A tryptophan on a strand of the Activator of Hsp90 ATPase homologue 1/2-like C-terminal domain-containing protein lies among the nonpolar side chains of a site made of strands, loops and a helical stretch. This protein is the target for a 66-residue minibinder. All structures and binding outcomes here are computational estimates, and none has been measured.

Target sequence: MSEPIVITRTFAASRERVFDAWTSPADFSTWFGTAAVDVPLDTLRMDVRVGGAWSAVMRLPDGGSIDWAGEYVELDRPSRIAMTMTDRPDQPAGEPLTVDLEEVAGGATRMTMTQRAGEFTPEQREMTMQGWGAFLDVMEGLVAPDGAGVGR

Starting binder sequence: MTREEKIELVKELIAELDEEFKEAVEDYRGMPASYGGREGFPFYPTVEAYYEKKKTLEKILSDLEN

Modelled complex:
Amino acid sequence: MSEPIVITRTFAASRERVFDAWTSPADFSTWFGTAAVDVPLDTLRMDVRVGGAWSAVMRLPDGGSIDWAGEYVELDRPSRIAMTMTDRPDQPAGEPLTVDLEEVAGGATRMTMTQRAGEFTPEQREMTMQGWGAFLDVMEGLVAPDGAGVGR
Amino acid sequence: MTREEKIELVKELIAELDEEFKEAVEDYRGMPASYGGREGFPFYPTVEAYYEKKKTLEKILSDLEN
């Protein structure tokens, strides 16, 4: 078995806020995108329940698109999400990615995202980690200042 | 070079970039899921590079045309 991809990020936000960024359509459509790609909210469907499906259309800068789909396998708010994700929605889904959320000092959240690498080459593994990094940078901006207030 | 010649050169560079990206998309879509392309987004860095290069060339073109 290949080693999984493990991404750890700390967010200046509560676990509830980070969990909701993954499970709120408005938030998900914002951070599952960058300046280069976007998911219009009206293409996003999310039945956020165990066994519920989700789908999205991601627009590419050349006018093309990618159809994303998946299913929620575990939802334990605010601590854990397991969900499948595929760009081949007409084929069987792969193993779910998992998101684990742990409270750390100052009310911040350490997120550990684990994804099976399958048969990724080392280059594909690195490029996948770069792609997640770009999206998670958007999430970091989206959920911060909710937990960063000085009280006023 | 004349302003018009510079405009045509930049248009040629954009066309080459677009063709390279079209080929990259075809390669990505042809990748089998068993090679690890489908549960993550390994194609994203290629998309970002195309976007940034295209944005730069289009800015240059706009400046030349104005």

The tryptophan is target W68. At the start, F41 in the binder's second helix rests against it and against target M58, I66 and F135. Farther along that helix, binder Y44 hydrogen-bonds to target T34, while V47, Y50 and Y51 gather around target P61. The binder's first helix reaches target D62, S65, I66, D87 and R88. Each step mutates the parent sequence, meaning the best design so far, and is compared with it.

Step 1 makes the mutation E39A in the second helix, which is predicted to strengthen binding. The glutamate only grazes target M85, G94 and Q115. Alanine settles against target M85, L97 and Q115, and its backbone forms a hydrogen bond with Q115. A small nonpolar side chain probably suits the methionine and leucine better than a carboxylate, which is costly to pull out of water. E39A enters the parent sequence.

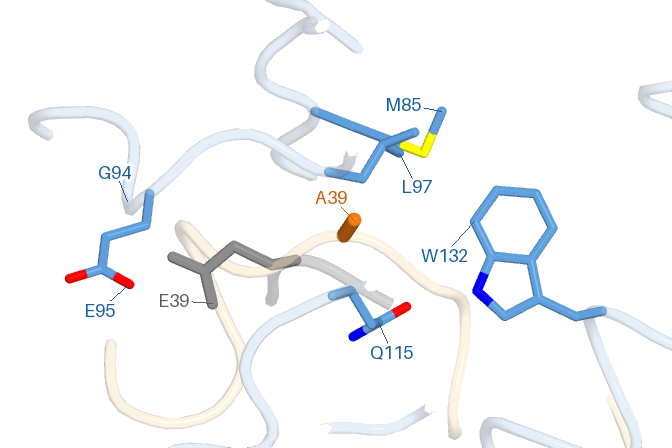
E39A is shown with the old side chain in gray, the new one in orange and target residues, including M85, L97 and Q115, in blue. Dashes in these pictures mark polar contacts in a single prediction; only those that persist from model to model count as bonds in the text.

In step 2, F41M is predicted to strengthen binding. Phenylalanine contacts target M58, I66, W68 and F135, whereas methionine keeps W68 and F135 and trades the others for target F32, T128 and W132. The flexible side chain may reach a part of this hydrophobic surface that a rigid ring cannot. Elsewhere, binder G37 gains a backbone hydrogen bond with target D87, and binder A39 loses its packing against target L97 and Q115, so the effect may extend beyond one position. F41M is carried forward.

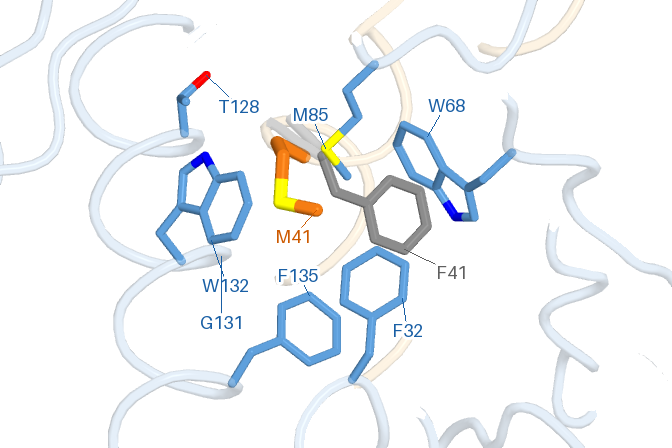
F41M is shown among target F32, W68, T128, W132 and F135.

Step 3 combines R38E, E48P and Y51A, all in the second helix, and is predicted to weaken binding greatly. In the parent sequence, R38 hydrogen-bonds to the backbone of target M85 and E95, E48 skims target A36 and A134, and Y51 covers target A35, A36 and P61. The variant cannot be placed reliably on the target, so its contacts are unknown. Reversing a charge, putting proline inside a helix and removing an aromatic ring could each do harm, and this step does not separate them. The mutations are dropped.

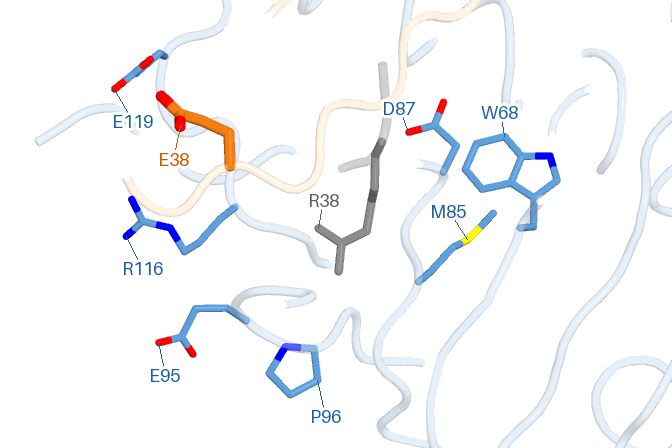
R38E is shown with the variant laid onto the earlier design's pose, near target M85, D87, E95 and E119.

Step 4 introduces G37N, G40F and P42M, which together are predicted to strengthen binding. Both glycines of the second helix use their backbones to hydrogen-bond with target D87. The new N37 lies against target W68 and M85 and hydrogen-bonds to the M85 backbone, Q115 and W132. Binder F40 covers target M58, I66, W68 and F135, the same patch that F41 occupied at the start. Binder M42 retains the proline's contacts with target F120, Q124 and M127, but not T128.

Binder R38 also rearranges, leaving the backbone of target M85 and E95 and gaining contacts with target I5 and the A117 backbone. Filling the space beside two glycines is a plausible source of the gain, as is a steadier helix, but no single mutation can take the credit. All three join the parent sequence.

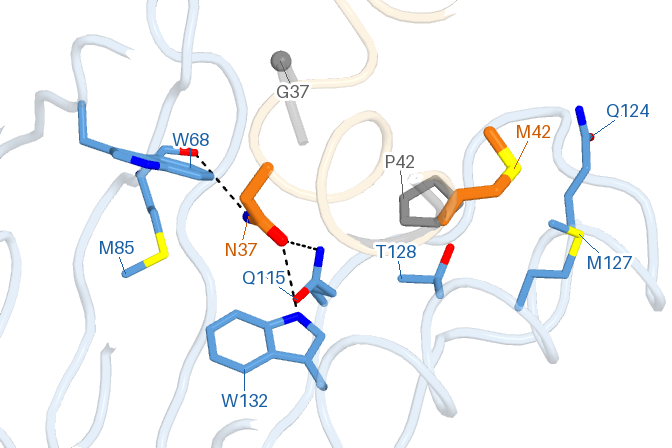
G37N and P42M are shown with the old binder laid onto the new pose, beside target W68, M85, Q115, Q124, M127 and W132.

Y44H, in step 5, is predicted to weaken binding by a wide margin. The tyrosine hydrogen-bonds to target T34 and spans from the loop holding T34, A36 and V37 to the helix holding G131, A134 and F135. Histidine lies only against target Q130. The whole binder shifts, parting its Y28 from target I66 and its M31 and A33 from target R88. The smaller, more polar ring apparently cannot replace tyrosine as an anchor between loop and helix. Y44 stays.

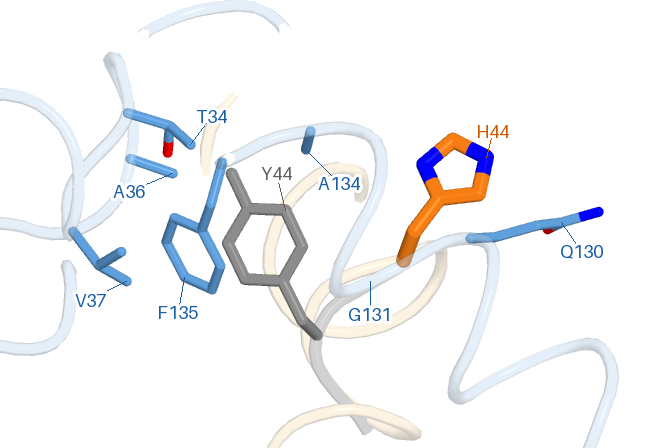
Y44H is shown with target T34, A36, V37, Q130, A134 and F135.

Step 6 places V25Q in the first helix and leaves predicted binding about the same. Valine scarcely reaches target D62, while glutamine forms a hydrogen bond to it. Binder R38 meanwhile loses its bond to the backbone of target A117. The changes may offset each other, or the new bond may be worth little more than the bonds to water that it replaces. The parent sequence keeps valine.

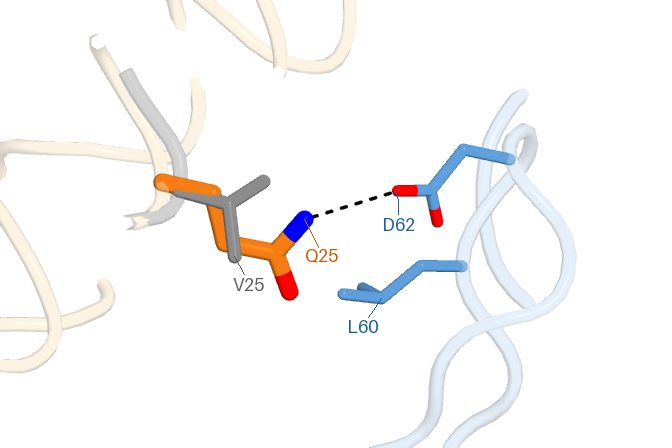
V25Q is shown next to target L60 and D62.

With N37P in step 7, binding is predicted to hold steady. Proline lacks the asparagine's hydrogen bonds to target M85, Q115 and W132, but it fits against target W68, M85 and W132. It is also often tolerated near the beginning of a helix, where this residue sits. Nonpolar packing seems able to stand in for the polar network here. With no clear gain, N37 remains.

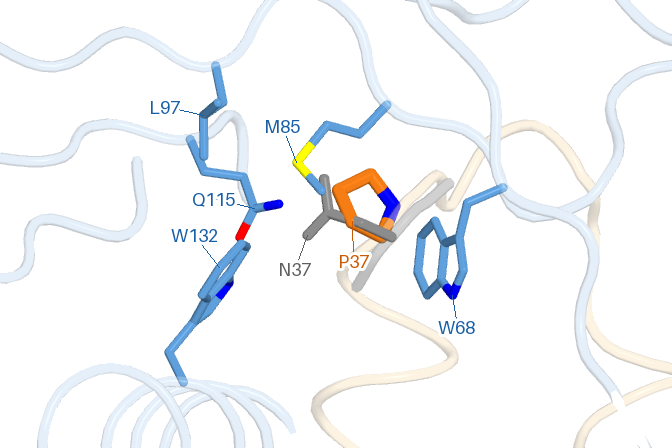
N37P is shown against target W68, M85, Q115 and W132.

Step 8 tries M31F in the loop between the binder's first and second helices, with no appreciable change in predicted binding. Either residue hydrogen-bonds to target R88 through its backbone. That contact does not involve the binder's side chain, which probably explains why an aromatic ring adds nothing. The mutation is not kept.

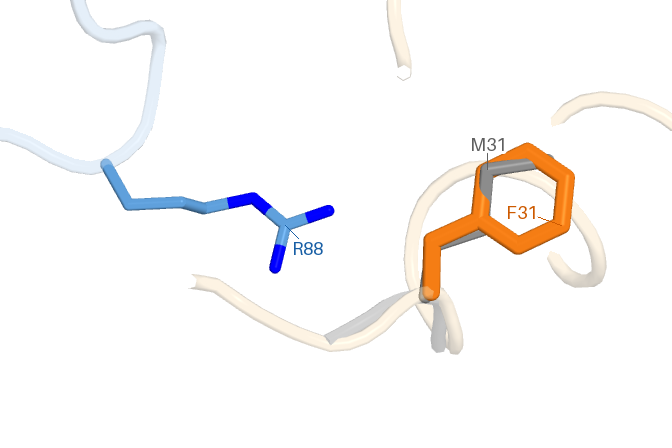
M31F is shown beside target R88.

The mutation in step 9, P45R, is predicted to be roughly neutral for binding. Proline in the second helix touches target G131, and arginine instead hydrogen-bonds to the neighbouring Q130. Binder N37 gains packing against target W132 but gives up a hydrogen bond to the M85 backbone. These look like exchanges of similar value, and the parent sequence is unchanged.

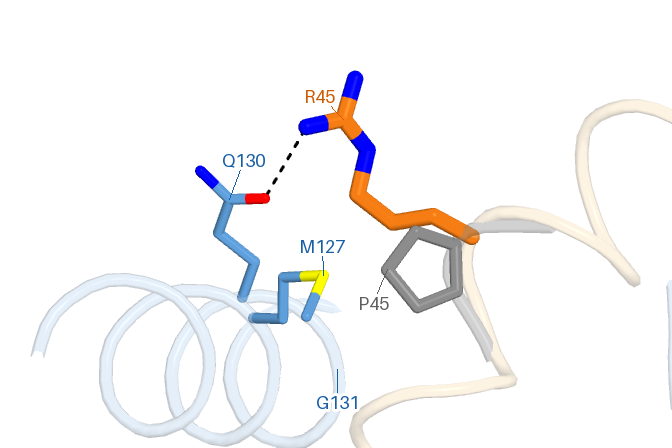
P45R is shown near target M127, Q130 and G131.

Step 10 makes A33S in the binder's loop, and predicted binding stays level. Alanine and serine both sit against target R88 and Q91. The added hydroxyl finds no hydrogen-bond partner on the target, so the two small residues appear interchangeable. Alanine is retained.

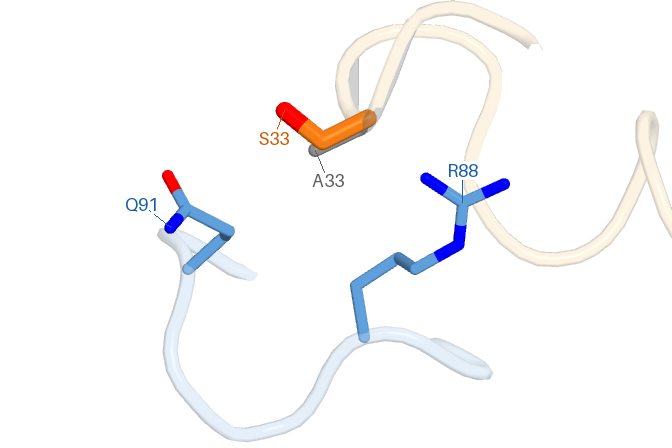
A33S is shown with target R88 and Q91.

In step 11, the combination of A33R, N37K and V47L is predicted to weaken binding. Arginine at binder position 33 keeps target Q91 but loses R88, a residue of like charge. Lysine at 37 gives up the asparagine's contacts with target W68, M85, Q115 and W132 and meets only A93. Leucine at 47 keeps target P61 and adds V37. Binder R38 also loses target I5 and A117. A long, charged lysine may fit poorly where compact asparagine and proline both serve, although the other mutations could contribute. None is carried forward.

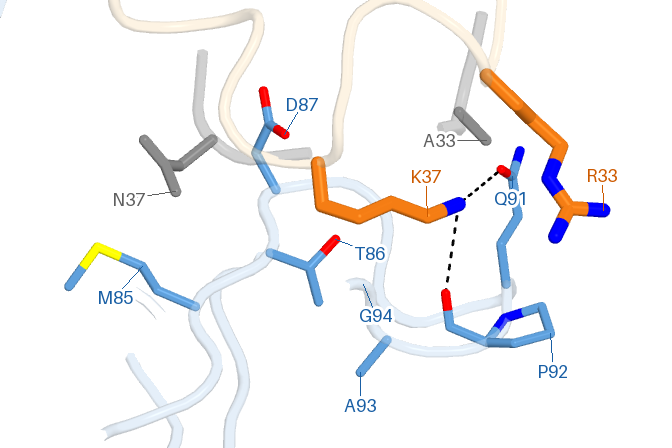
N37K and A33R are shown with the old binder laid onto the new pose, near target M85, D87, Q91 and A93.

Step 12 brings Y35K to the binder's loop and is predicted neither to strengthen nor to weaken binding appreciably. Tyrosine leans on target F120. Lysine preserves that contact and adds hydrogen bonds to target Q124 and the E119 backbone, while binder S34 also engages E119. However, binder A33 leaves target R88 and Q91, and binder N37 leaves target W68. The loop seems to gain on one side what it loses on the other, and Y35 stays.

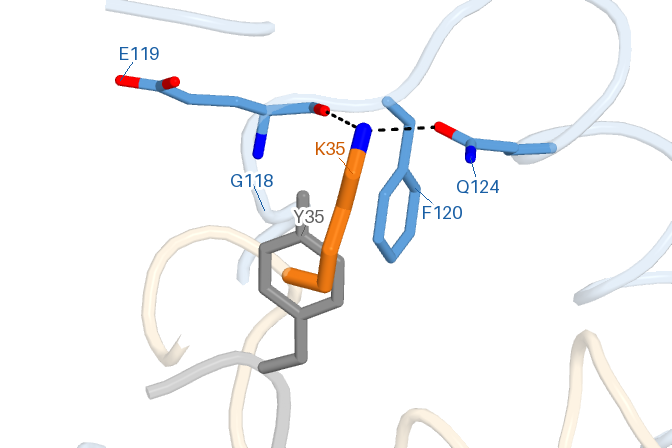
Y35K is shown alongside target G118, E119, F120 and Q124.

M31T, G36F and P45I make up step 13 and are predicted to weaken binding. Threonine keeps the backbone hydrogen bond to target R88. Glycine at binder position 36 brushes target M85, T86 and D87, whereas phenylalanine makes only glancing contact with target F120 and Q124. Isoleucine at 45 exchanges target G131 for M127 and Q130. Binder R29, Y35 and N37 lose contacts with target R88, F120 and W68, respectively. Replacing a flexible glycine just before the helix may distort the loop, but that mutation is not tested alone. The set is discarded.

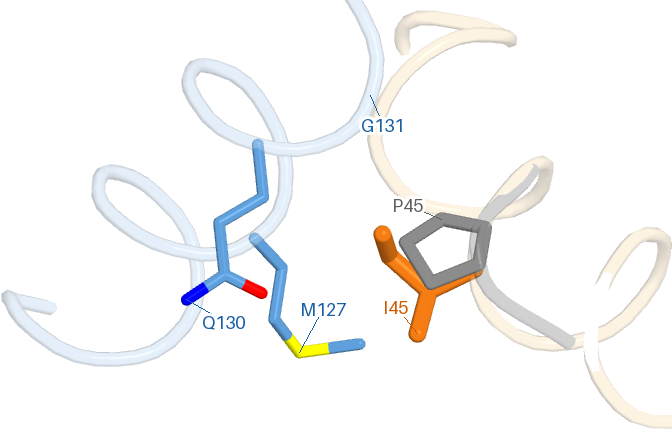
P45I is shown beside target M127, Q130 and G131.

Step 14 shortens a side chain with M42A, to little effect on predicted binding. Methionine spreads over target F120, Q124 and M127, while alanine reaches only M127. Binder R38 gains a backbone hydrogen bond to target T128, and binder N37 loses a bond to the backbone of target M85. The methionine's extra reach appears dispensable, but removing it brings no advantage, so M42 remains.

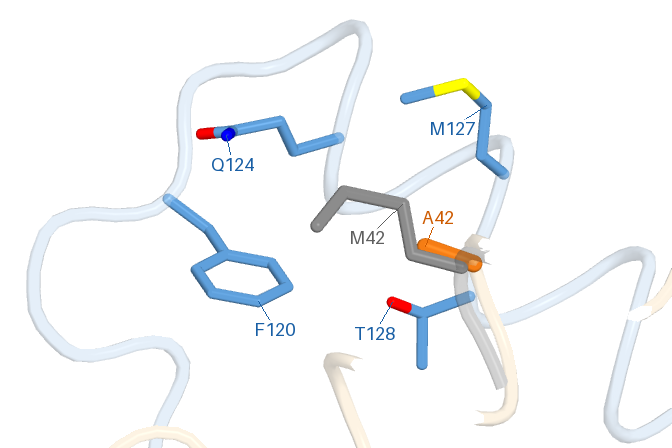
M42A is shown with target F120, Q124, M127 and T128.

For R38K in step 15, predicted binding is about equal to that of the parent sequence. Both side chains lie along target Q115, F120 and T128 and hydrogen-bond to the R116 backbone. Lysine loses target I5, packs against A117 instead of bonding to its backbone, and adds a hydrogen bond to Q115. A long aliphatic stem with a positive tip seems sufficient in either form. Arginine is kept.

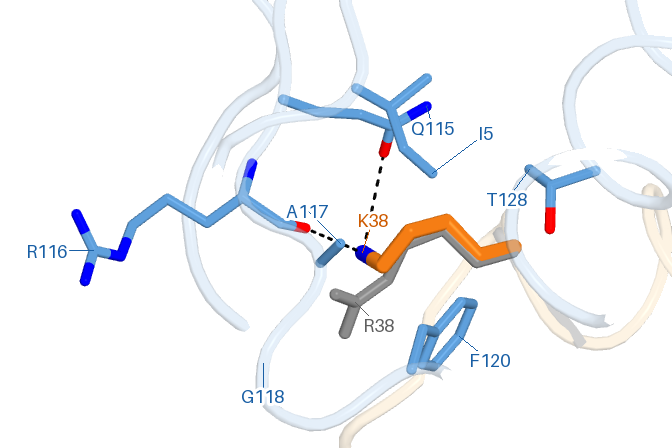
R38K is shown among target I5, Q115, R116, A117, F120 and T128.

Step 16 tests M42L, which is predicted to leave binding essentially unchanged. Leucine meets target F120, Q124 and M127 just as methionine does. Binder P45 picks up target M127, and binder N37 loses its hydrogen bond to target W132. Together with the alanine result, this suggests that position 42 accepts nonpolar side chains of quite different sizes. The mutation is not adopted.

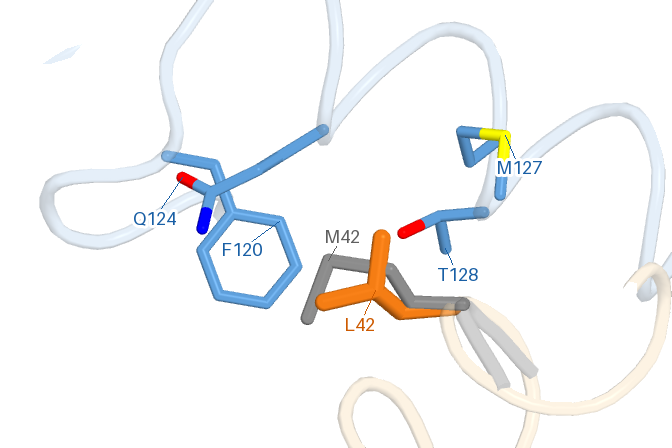
M42L is shown against target F120, Q124, M127 and T128.

The best design overall is the one from step 4, carrying G37N, E39A, G40F, F41M and P42M. It is predicted to bind far more strongly than the starting design, and its interface is modelled with confidence.

Final binder sequence: MTREEKIELVKELIAELDEEFKEAVEDYRGMPASYGNRAFMMFYPTVEAYYEKKKTLEKILSDLEN

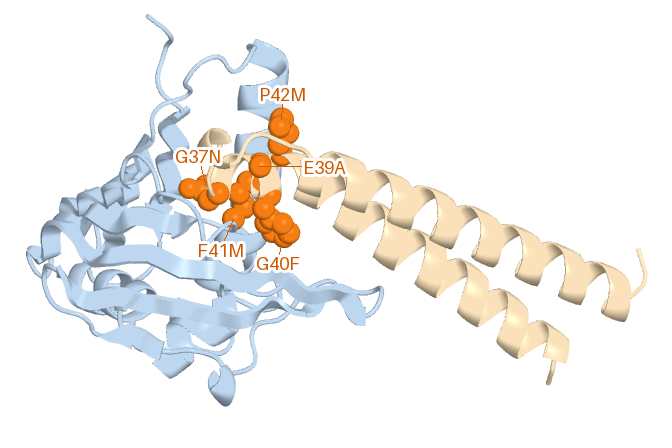
The whole final complex is shown with the target in pale blue, the binder in pale orange and the side chains that differ from the start as orange spheres.

For this target, the predictions favor a binder helix that lays nonpolar side chains across the surface around target W68, W132 and F135. Single mutations give the clearest support for alanine over glutamate at binder position 39, methionine over phenylalanine at 41, and tyrosine over histidine at 44, where the ring bridges a target loop and helix and bonds to target T34. The favored design also has an aromatic ring at 40 against target M58, I66, W68 and F135, though its contribution is never isolated. Binder position 37 suits a compact residue such as asparagine or proline, and 38 suits arginine or lysine directed at the target's backbone. Binder Y28 at target I66 and D87, and Y50 and Y51 around target P61, flank this core.

Binder positions 25, 31, 33, 35, 42 and 45 tolerate the single substitutions tried, and extra hydrogen bonds from 25, 35 or 45 bring no clear predicted gain. The predictions argue against histidine at 44 and, less specifically, against the combinations that put glutamate at 38 with proline at 48 and alanine at 51, long positive side chains at 33 and 37 with leucine at 47, or a bulky ring at 36 with threonine at 31 and isoleucine at 45.